A tryptophan lies on the β-strands of the small ribosomal subunit protein uS9m from Rhizophagus irregularis, in a site that mixes nonpolar side chains with lysines. The starting minibinder, 71 residues long, lays its helices across this surface. All structures and binding outcomes here come from a model, and none has been measured.

Target: MKTVDQFGRAFTLGKRKEAVAQVWVVEGDGHVIVNGKPMAEYFSLMKDRESILYPFQVTDLLGKYNVWTKVKGGGQADAIAHGITKALIIHDSDLKPILRAANLVTRDTRVVERKKPGLAKARKRYTWVKR

Starting binder: EEELEEEVYKRFSGDQVFELMTENDSEYDPIFDEIYEELQAGEDEDEVEEKFLEPNLKLEIEILMAALKAQ

A model of the two together, with the target as the first chain:
């Protein structure tokens, strides 16, 4: 089970398509830094900024967290949003139902069933353990 | 050495750590490039998170220690 560190920071990774983001989320003033630059300087498209802020909007937490992230690839804003969603759940697990209702929580159902054609070793090592 | 790490963190607030990470963004690039390659190769996000938390924290300690010396 993941928890925040002594500064109240959560470390997560977000992946969407070909984009990967490394994300740190901490309680703060609502500052978002992307690749060493403020979000507004890094992302010129309003669509991208909205995507990054959406997890905060649906949880009514705008302006309550600072984000530090590194990102590359295509679809960067979505990767960051995924990492933020995971980090918010670490900060407060009660947010998970709200974030899931907004389709921000990615479950592995598609990945497990469609992405693993014949990866029997992964199934032998991991999936055959019944609860 | 763990005592030194705890003492370093006592000298900084979370906001100060955030600012130092931002000022030293490029120092994190080699670690992030490894994360990128592993996730693009199909490694599990949660496993990669666990694997790379420690390297990121070790780099952060180095940055904080350097900042203390500059004071």
């Amino acid at each position: 089970m993941k928890t925040v560190d002594q500064f109240g920071r959560a470390f997560t990774l977000g992946k969407r398509k070909e984009a990967v983001a490394q994300v740190w989320v901490v309680e703060g003033d609502g500052h978002v830094i992307v690749n060493g630059k403020p979000m507004a300087e890094y992302f010129s498209l309003m669509k991208d900024r909205e995507s990054i802020l959406y997890p905060f909007q649906v949880t009514d937490l705008l302006g309550k967290y600072n984000v530090w992230t590194k990102v590359k690839g295509g679809g960067q804003a979505d990767a960051i949003a995924h990492g933020i969603t995971k980090a918010l759940i670490i900060h407060d697990s009660d947010l998970k139902p709200i974030l899931r209702a907004a389709n921000l929580v990615t479950r592995d159902t598609r990945v497990v069933e469609r992405k693993k054609p014949g990866l029997a070793k992964a199934r032998k090592r991991y999936t055959w353990v019944k609860r | 050495e763990e005592e030194l790490e705890e003492e370093v963190y006592k000298r900084f607030s979370g906001d100060q750590v955030f600012e130092l990470m931002t000022e030293n963004d490029s120092e994190y690039d080699p670690i992030f490039d490894e994360i990128y390659e592993e996730l693009q190769a199909g490694e599990d996000e949660d496993e990669v998170e666990e694997k790379f938390l420690e390297p990121n924290l070790k780099l952060e300690i180095e940055i904080l220690m350097a900042a203390l010396k500059a004071q």

Binder F18, M21 and Y28 gather around that tryptophan, target W68. Each mutant carries two replacements in the binder and is compared with the template, the best design up to that point.

## Mutant 1: positions 45 and 52

With E45R and F52L, predicted affinity decreases sharply. In the template, binder E45 forms a salt bridge with target K86 and a hydrogen bond to the K15 backbone, while binder F52 only grazes target F11. The mutant cannot be placed reliably, but arginine plausibly turns attraction to these lysines into repulsion.

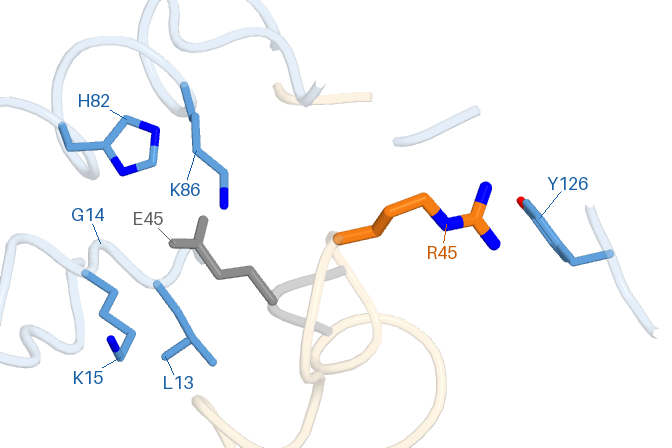
E45R laid onto the template's pose near target K15, H82 and K86, with the old side chain gray, the new one orange and target residues blue. The close-ups each come from a single predicted structure, whose polar contacts are dashed; the description keeps to bonds found in a majority of the models.

## Mutant 2: positions 18 and 25

F18L with D25E is predicted to be tolerated, and the template stays. Leucine keeps target N66 and W68 but loses I33 and V67. Glutamate gives up hydrogen bonds to target G36 and K70, yet retains the K70 salt bridge. Preserving nonpolar bulk and negative charge may be enough here.

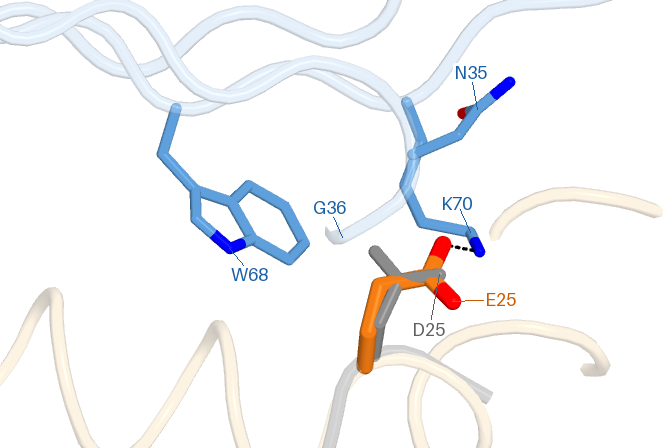
D25E with target N35, G36, W68 and K70.

## Mutant 3: positions 12 and 48

The mutant with F12A and V48A underperforms in silico. Binder A12 rests against target F7, which the phenylalanine hardly reached, but A48 nearly loses the valine's contact with target L13. Thinner cover over that leucine is a possible cause.

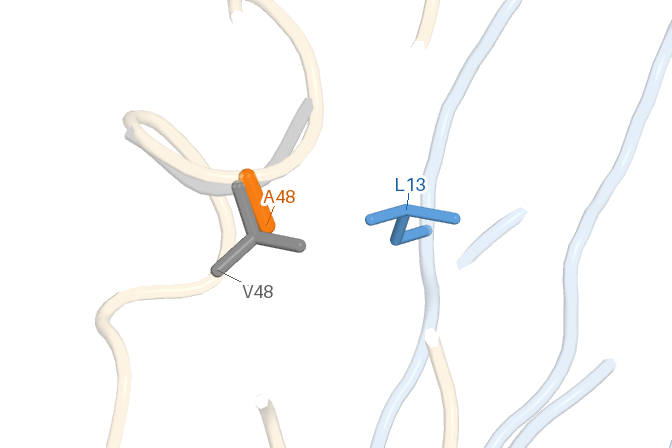
V48A beside target L13.

## Mutant 4: positions 18 and 32

F18S and F32W together are expected to hurt. Serine only brushes target V26 and W68, where phenylalanine lay against I33, N66, V67 and W68. Binder W32 keeps all the old partners of its position. Lost nonpolar burial at 18 is the likelier explanation, though the larger ring at 32 may contribute.

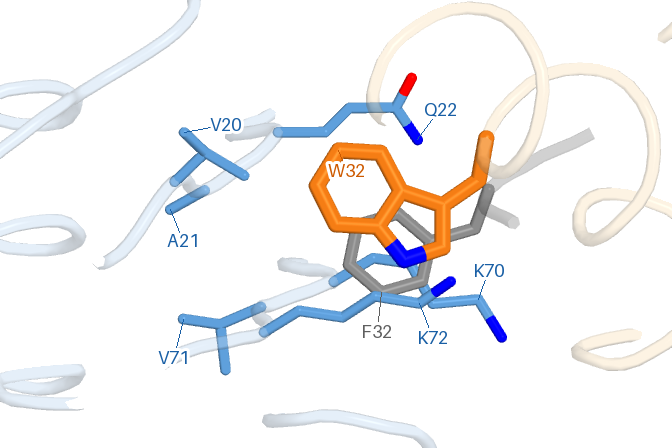
F32W among target V20, A21, Q22, K70, V71 and K72.

## Mutant 5: positions 48 and 49

Combining V48G and E49N is expected to give a much weaker binder. Glycine leaves target L13 and can destabilize a helix. Asparagine still touches L13 but loses the glutamate's hydrogen bond to its backbone and the salt bridges to target K2 and K86. Binder E45 also loses K86, so packing and charge pairing suffer together.

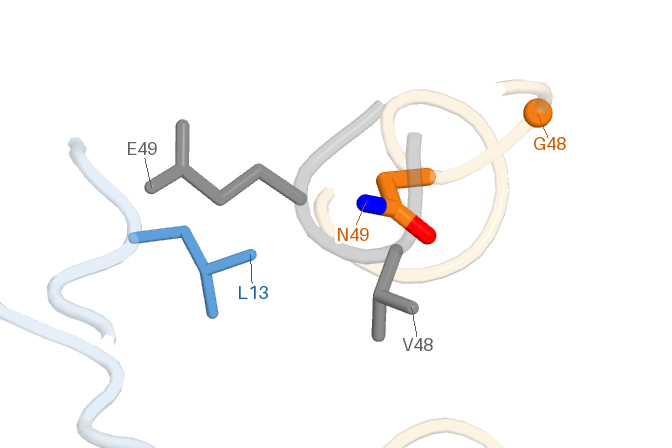
E49N and V48G near target L13, with the old binder laid onto the new pose.

## Mutant 6: positions 40 and 60

Q40H with E60D leaves predicted affinity essentially unchanged. Histidine hydrogen-bonds to target E18 itself, where glutamine bonded to its backbone, and the shorter aspartate keeps the salt bridge to target R9. Both apparently fill the old roles, and the template is retained.

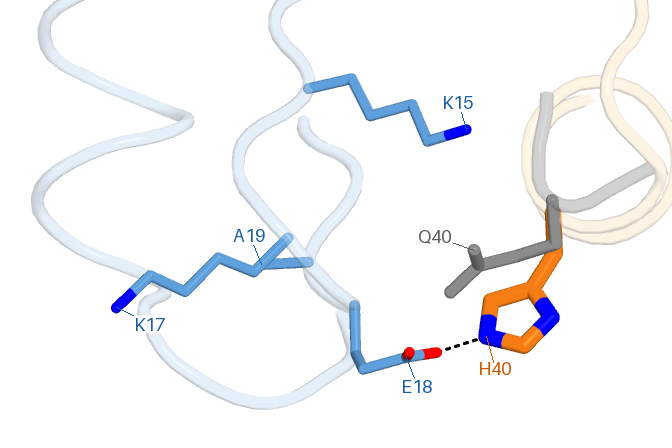
Q40H near target K15, K17, E18 and A19.

## Mutant 7: positions 14 and 39

With G14V and L39M, predicted affinity increases. Glycine scarcely met target F7, whereas valine contacts F7, R9 and V26. Methionine keeps the leucine's partners, target L13, K15 and V20, and its backbone gains a hydrogen bond to K15. Either added packing or a better-seated helix could explain the gain. Both replacements enter the template.

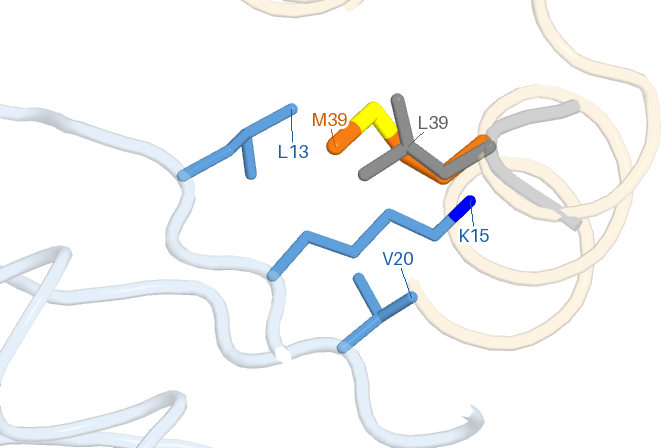
L39M against target L13, K15 and V20.

## Mutant 8: positions 13 and 32

S13T with F32H performs about like the template in silico and is not adopted. Either residue at binder position 13 merely skims target F7. Histidine preserves the phenylalanine's contacts and adds hydrogen bonds to target Q22 and the V20 backbone, which may offset the cost of burying a more polar ring.

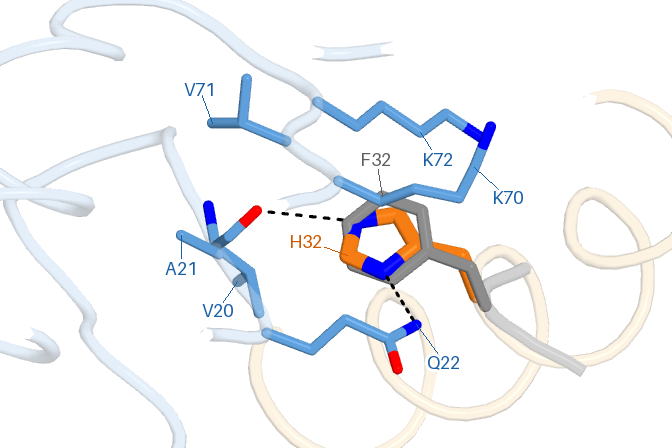
F32H among target V20, A21, Q22, K70, V71 and K72.

## Mutant 9: positions 36 and 49

Y36I with E49K is predicted to be severely damaging. Binder Y36 lay against target V20 and K72 and hydrogen-bonded to the E18 backbone, while binder E49 bridged target K2 and K86. Neither new residue holds a lasting contact, and the binder shifts. Repulsion between lysines probably adds to the loss of the tyrosine.

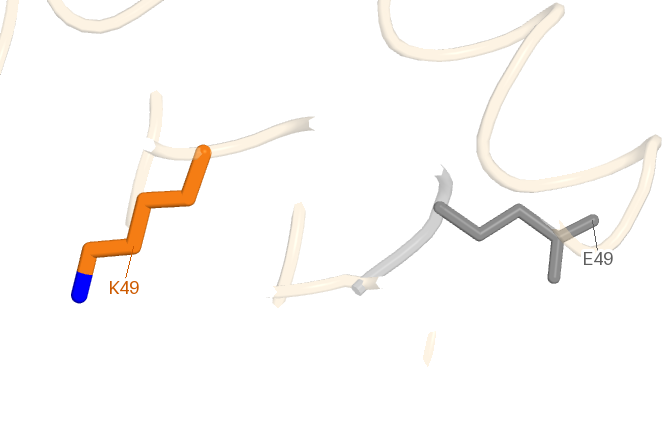
E49K, with the old binder laid onto the new pose and no target residue close enough to draw.

## Mutant 10: positions 9 and 14

The Y9R and V14A mutant outperforms the template in silico and takes its place. Binder R9 adds target Q6 to the tyrosine's contact with F7, although it approaches the like charge of target R9. Alanine keeps only target F7, and binder F18 moves back toward target I33. The contacts do not clearly explain the gain, though alanine generally suits a helix better than valine.

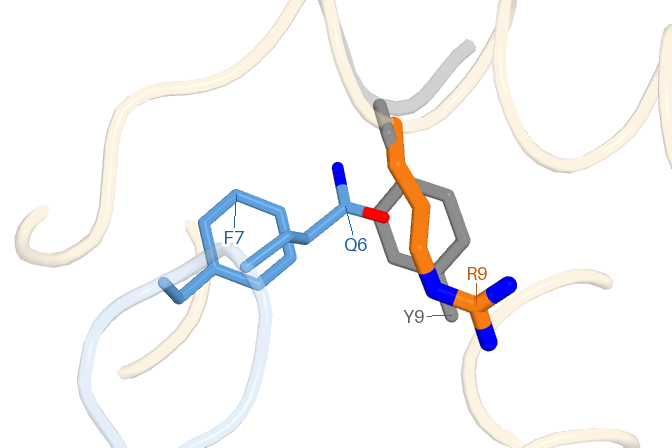
Y9R beside target Q6 and F7.

## Mutant 11: positions 9 and 53

Predicted affinity decreases steeply with R9K and L53H. Lysine preserves the contacts with target Q6 and F7. Histidine, however, makes no stable contact where leucine lay against target F11 and W24. That aromatic patch seems to need a nonpolar partner, although the pair does not isolate the effect.

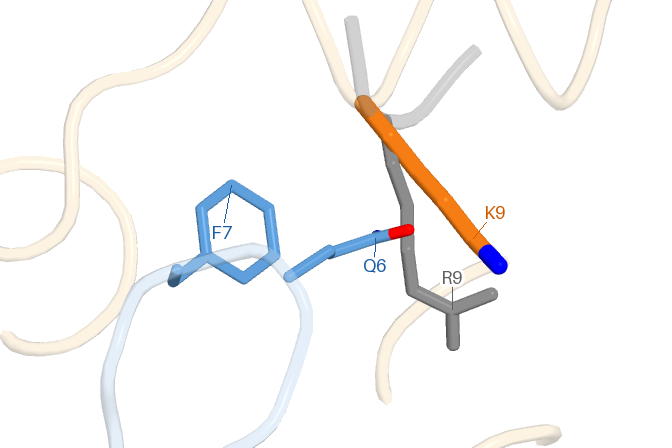
R9K beside target Q6 and F7.

## Mutant 12: positions 32 and 40

F32I with Q40D is predicted to be tolerated, without displacing the template. Isoleucine keeps target V20, A21 and K70 but loses Q22, V71 and K72. Aspartate trades a hydrogen bond with target E18 for a clash of like charges. The contacts leave unexplained why this costs so little.

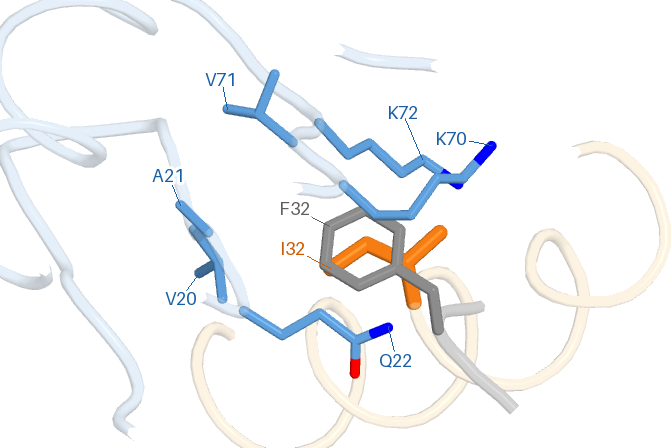
F32I with target V20, A21, Q22, K70, V71 and K72.

## Mutant 13: positions 28 and 56

Y28W and N56K are expected to hurt greatly. Tryptophan keeps target W68 and K70 and also reaches W24. Lysine meets W24 too, abandoning the asparagine's hydrogen bond to target Q22, and binder L53 loses target F11. Two larger side chains may be crowding the same space.

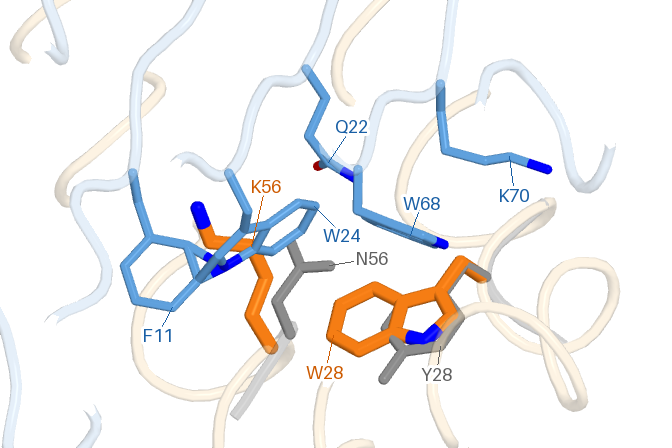
Y28W and N56K with target F11, Q22, W24, W68 and K70.

## Mutant 14: positions 17 and 40

With V17S and Q40F, the design is expected to be a far weaker binder. In the template, binder V17 rests on target F7 and binder Q40 hydrogen-bonds to target E18. Serine offers little nonpolar surface, and phenylalanine cannot make that bond. No dependable pose emerges, so either cause remains conjecture.

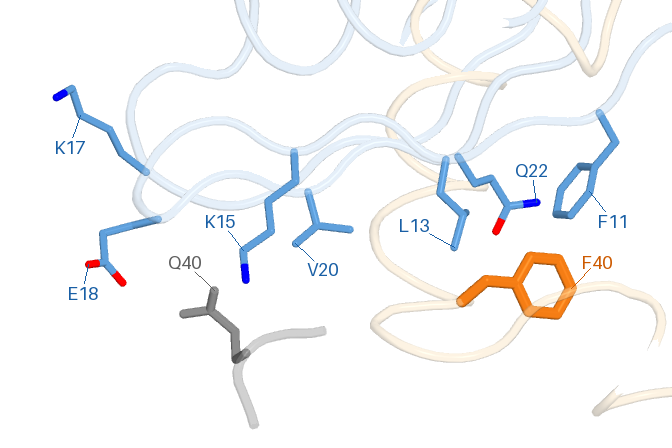
Q40F laid onto the template's pose near target K15, K17, E18 and V20.

## Mutant 15: positions 9 and 56

R9Y with N56S underperforms in silico. The restored tyrosine contacts target Q6 and F7, as arginine does. Serine loses the hydrogen bond to target Q22 and only grazes F11, Q22 and W24. That bond is missing in both mutants at position 56, suggesting that it matters, though losing the arginine may also count.

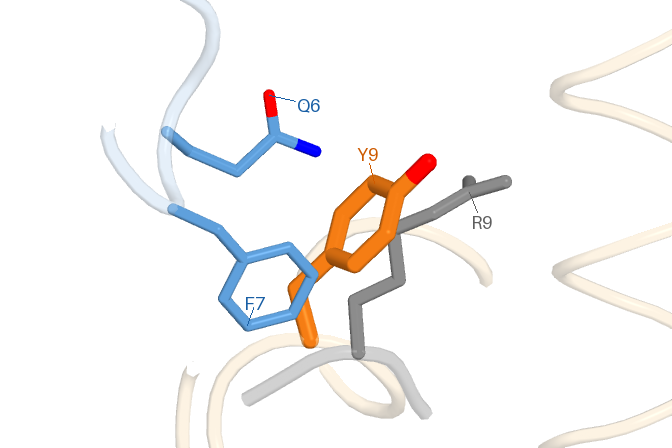
R9Y beside target Q6 and F7.

## Mutant 16: positions 45 and 53

E45R with L53F is predicted to be highly damaging, and no trustworthy pose results. Arginine removes the acid that paired with target K86, and phenylalanine may fit poorly in the leucine's place against target F11 and W24. E45R accompanies a large predicted loss with two different partners, which points toward the charge reversal.

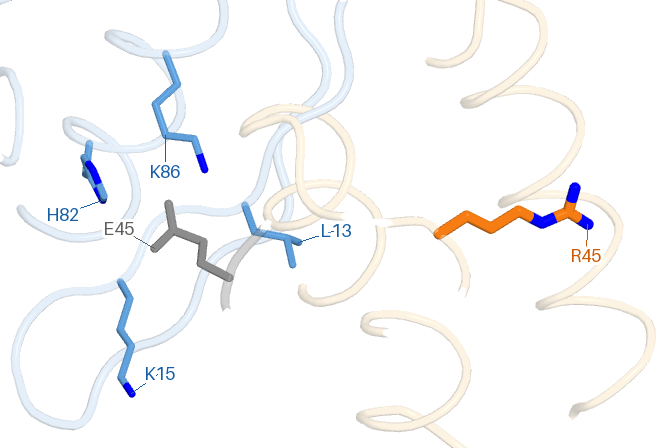
E45R laid onto the template's pose near target L13, K15, H82 and K86.

## Mutant 17: positions 15 and 49

Predicted affinity decreases with D15S and E49D. Serine gives up only a marginal contact with target N66. Aspartate keeps the salt bridge to target K2 but loses the one to K86, along with the hydrogen bond to the L13 backbone. Position 49 appears to need length as well as charge.

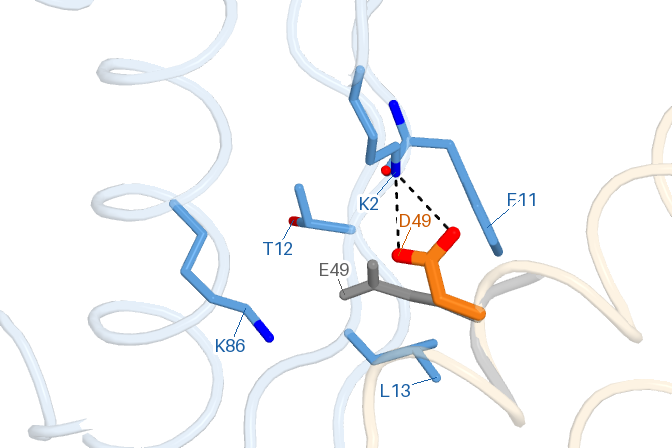
E49D with target K2, F11, T12, L13 and K86.

## The resulting design

The best design is mutant 10, which differs from the start by Y9R, G14A and L39M. It is expected to be a much stronger binder than the start, and its interface is modelled with confidence.

Final binder: EEELEEEVRKRFSADQVFELMTENDSEYDPIFDEIYEEMQAGEDEDEVEEKFLEPNLKLEIEILMAALKAQ

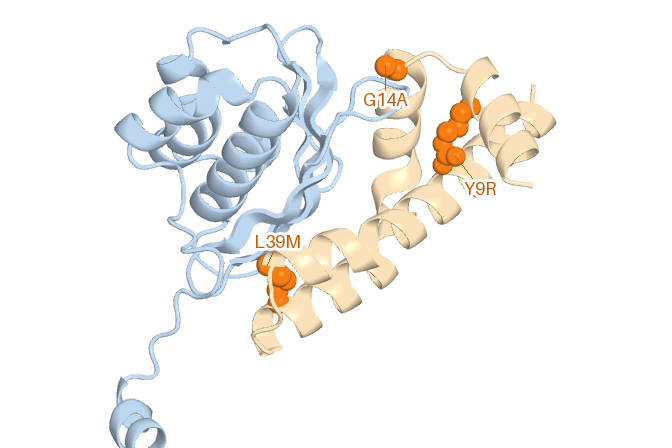
The final complex, with the target pale blue, the binder pale orange and side chains that differ from the start as orange spheres.

## What the target wants

The predictions favor acids facing the target's lysines: glutamate at binder 45 and 49 for K86 and K2, and either acid at 25 for K70. They favor nonpolar cover from phenylalanine or leucine at 18 on target W68, valine at 48 and methionine at 39 on target L13, and leucine at 53 on target F11 and W24. The best design also keeps binder V17, Y28, Y36 and N56, the last bonded to target Q22, and places binder R9 and A14 against target F7.

Binder position 32 tolerates histidine or isoleucine, and 40 accepts several polar residues. The predictions disfavor positive charge at 45 or 49, shortened side chains at 48 or 49, serine at 17 or 18, histidine at 53, and added bulk at 28 and 56 together. Because all replacements come in pairs, each single-position preference is an inference.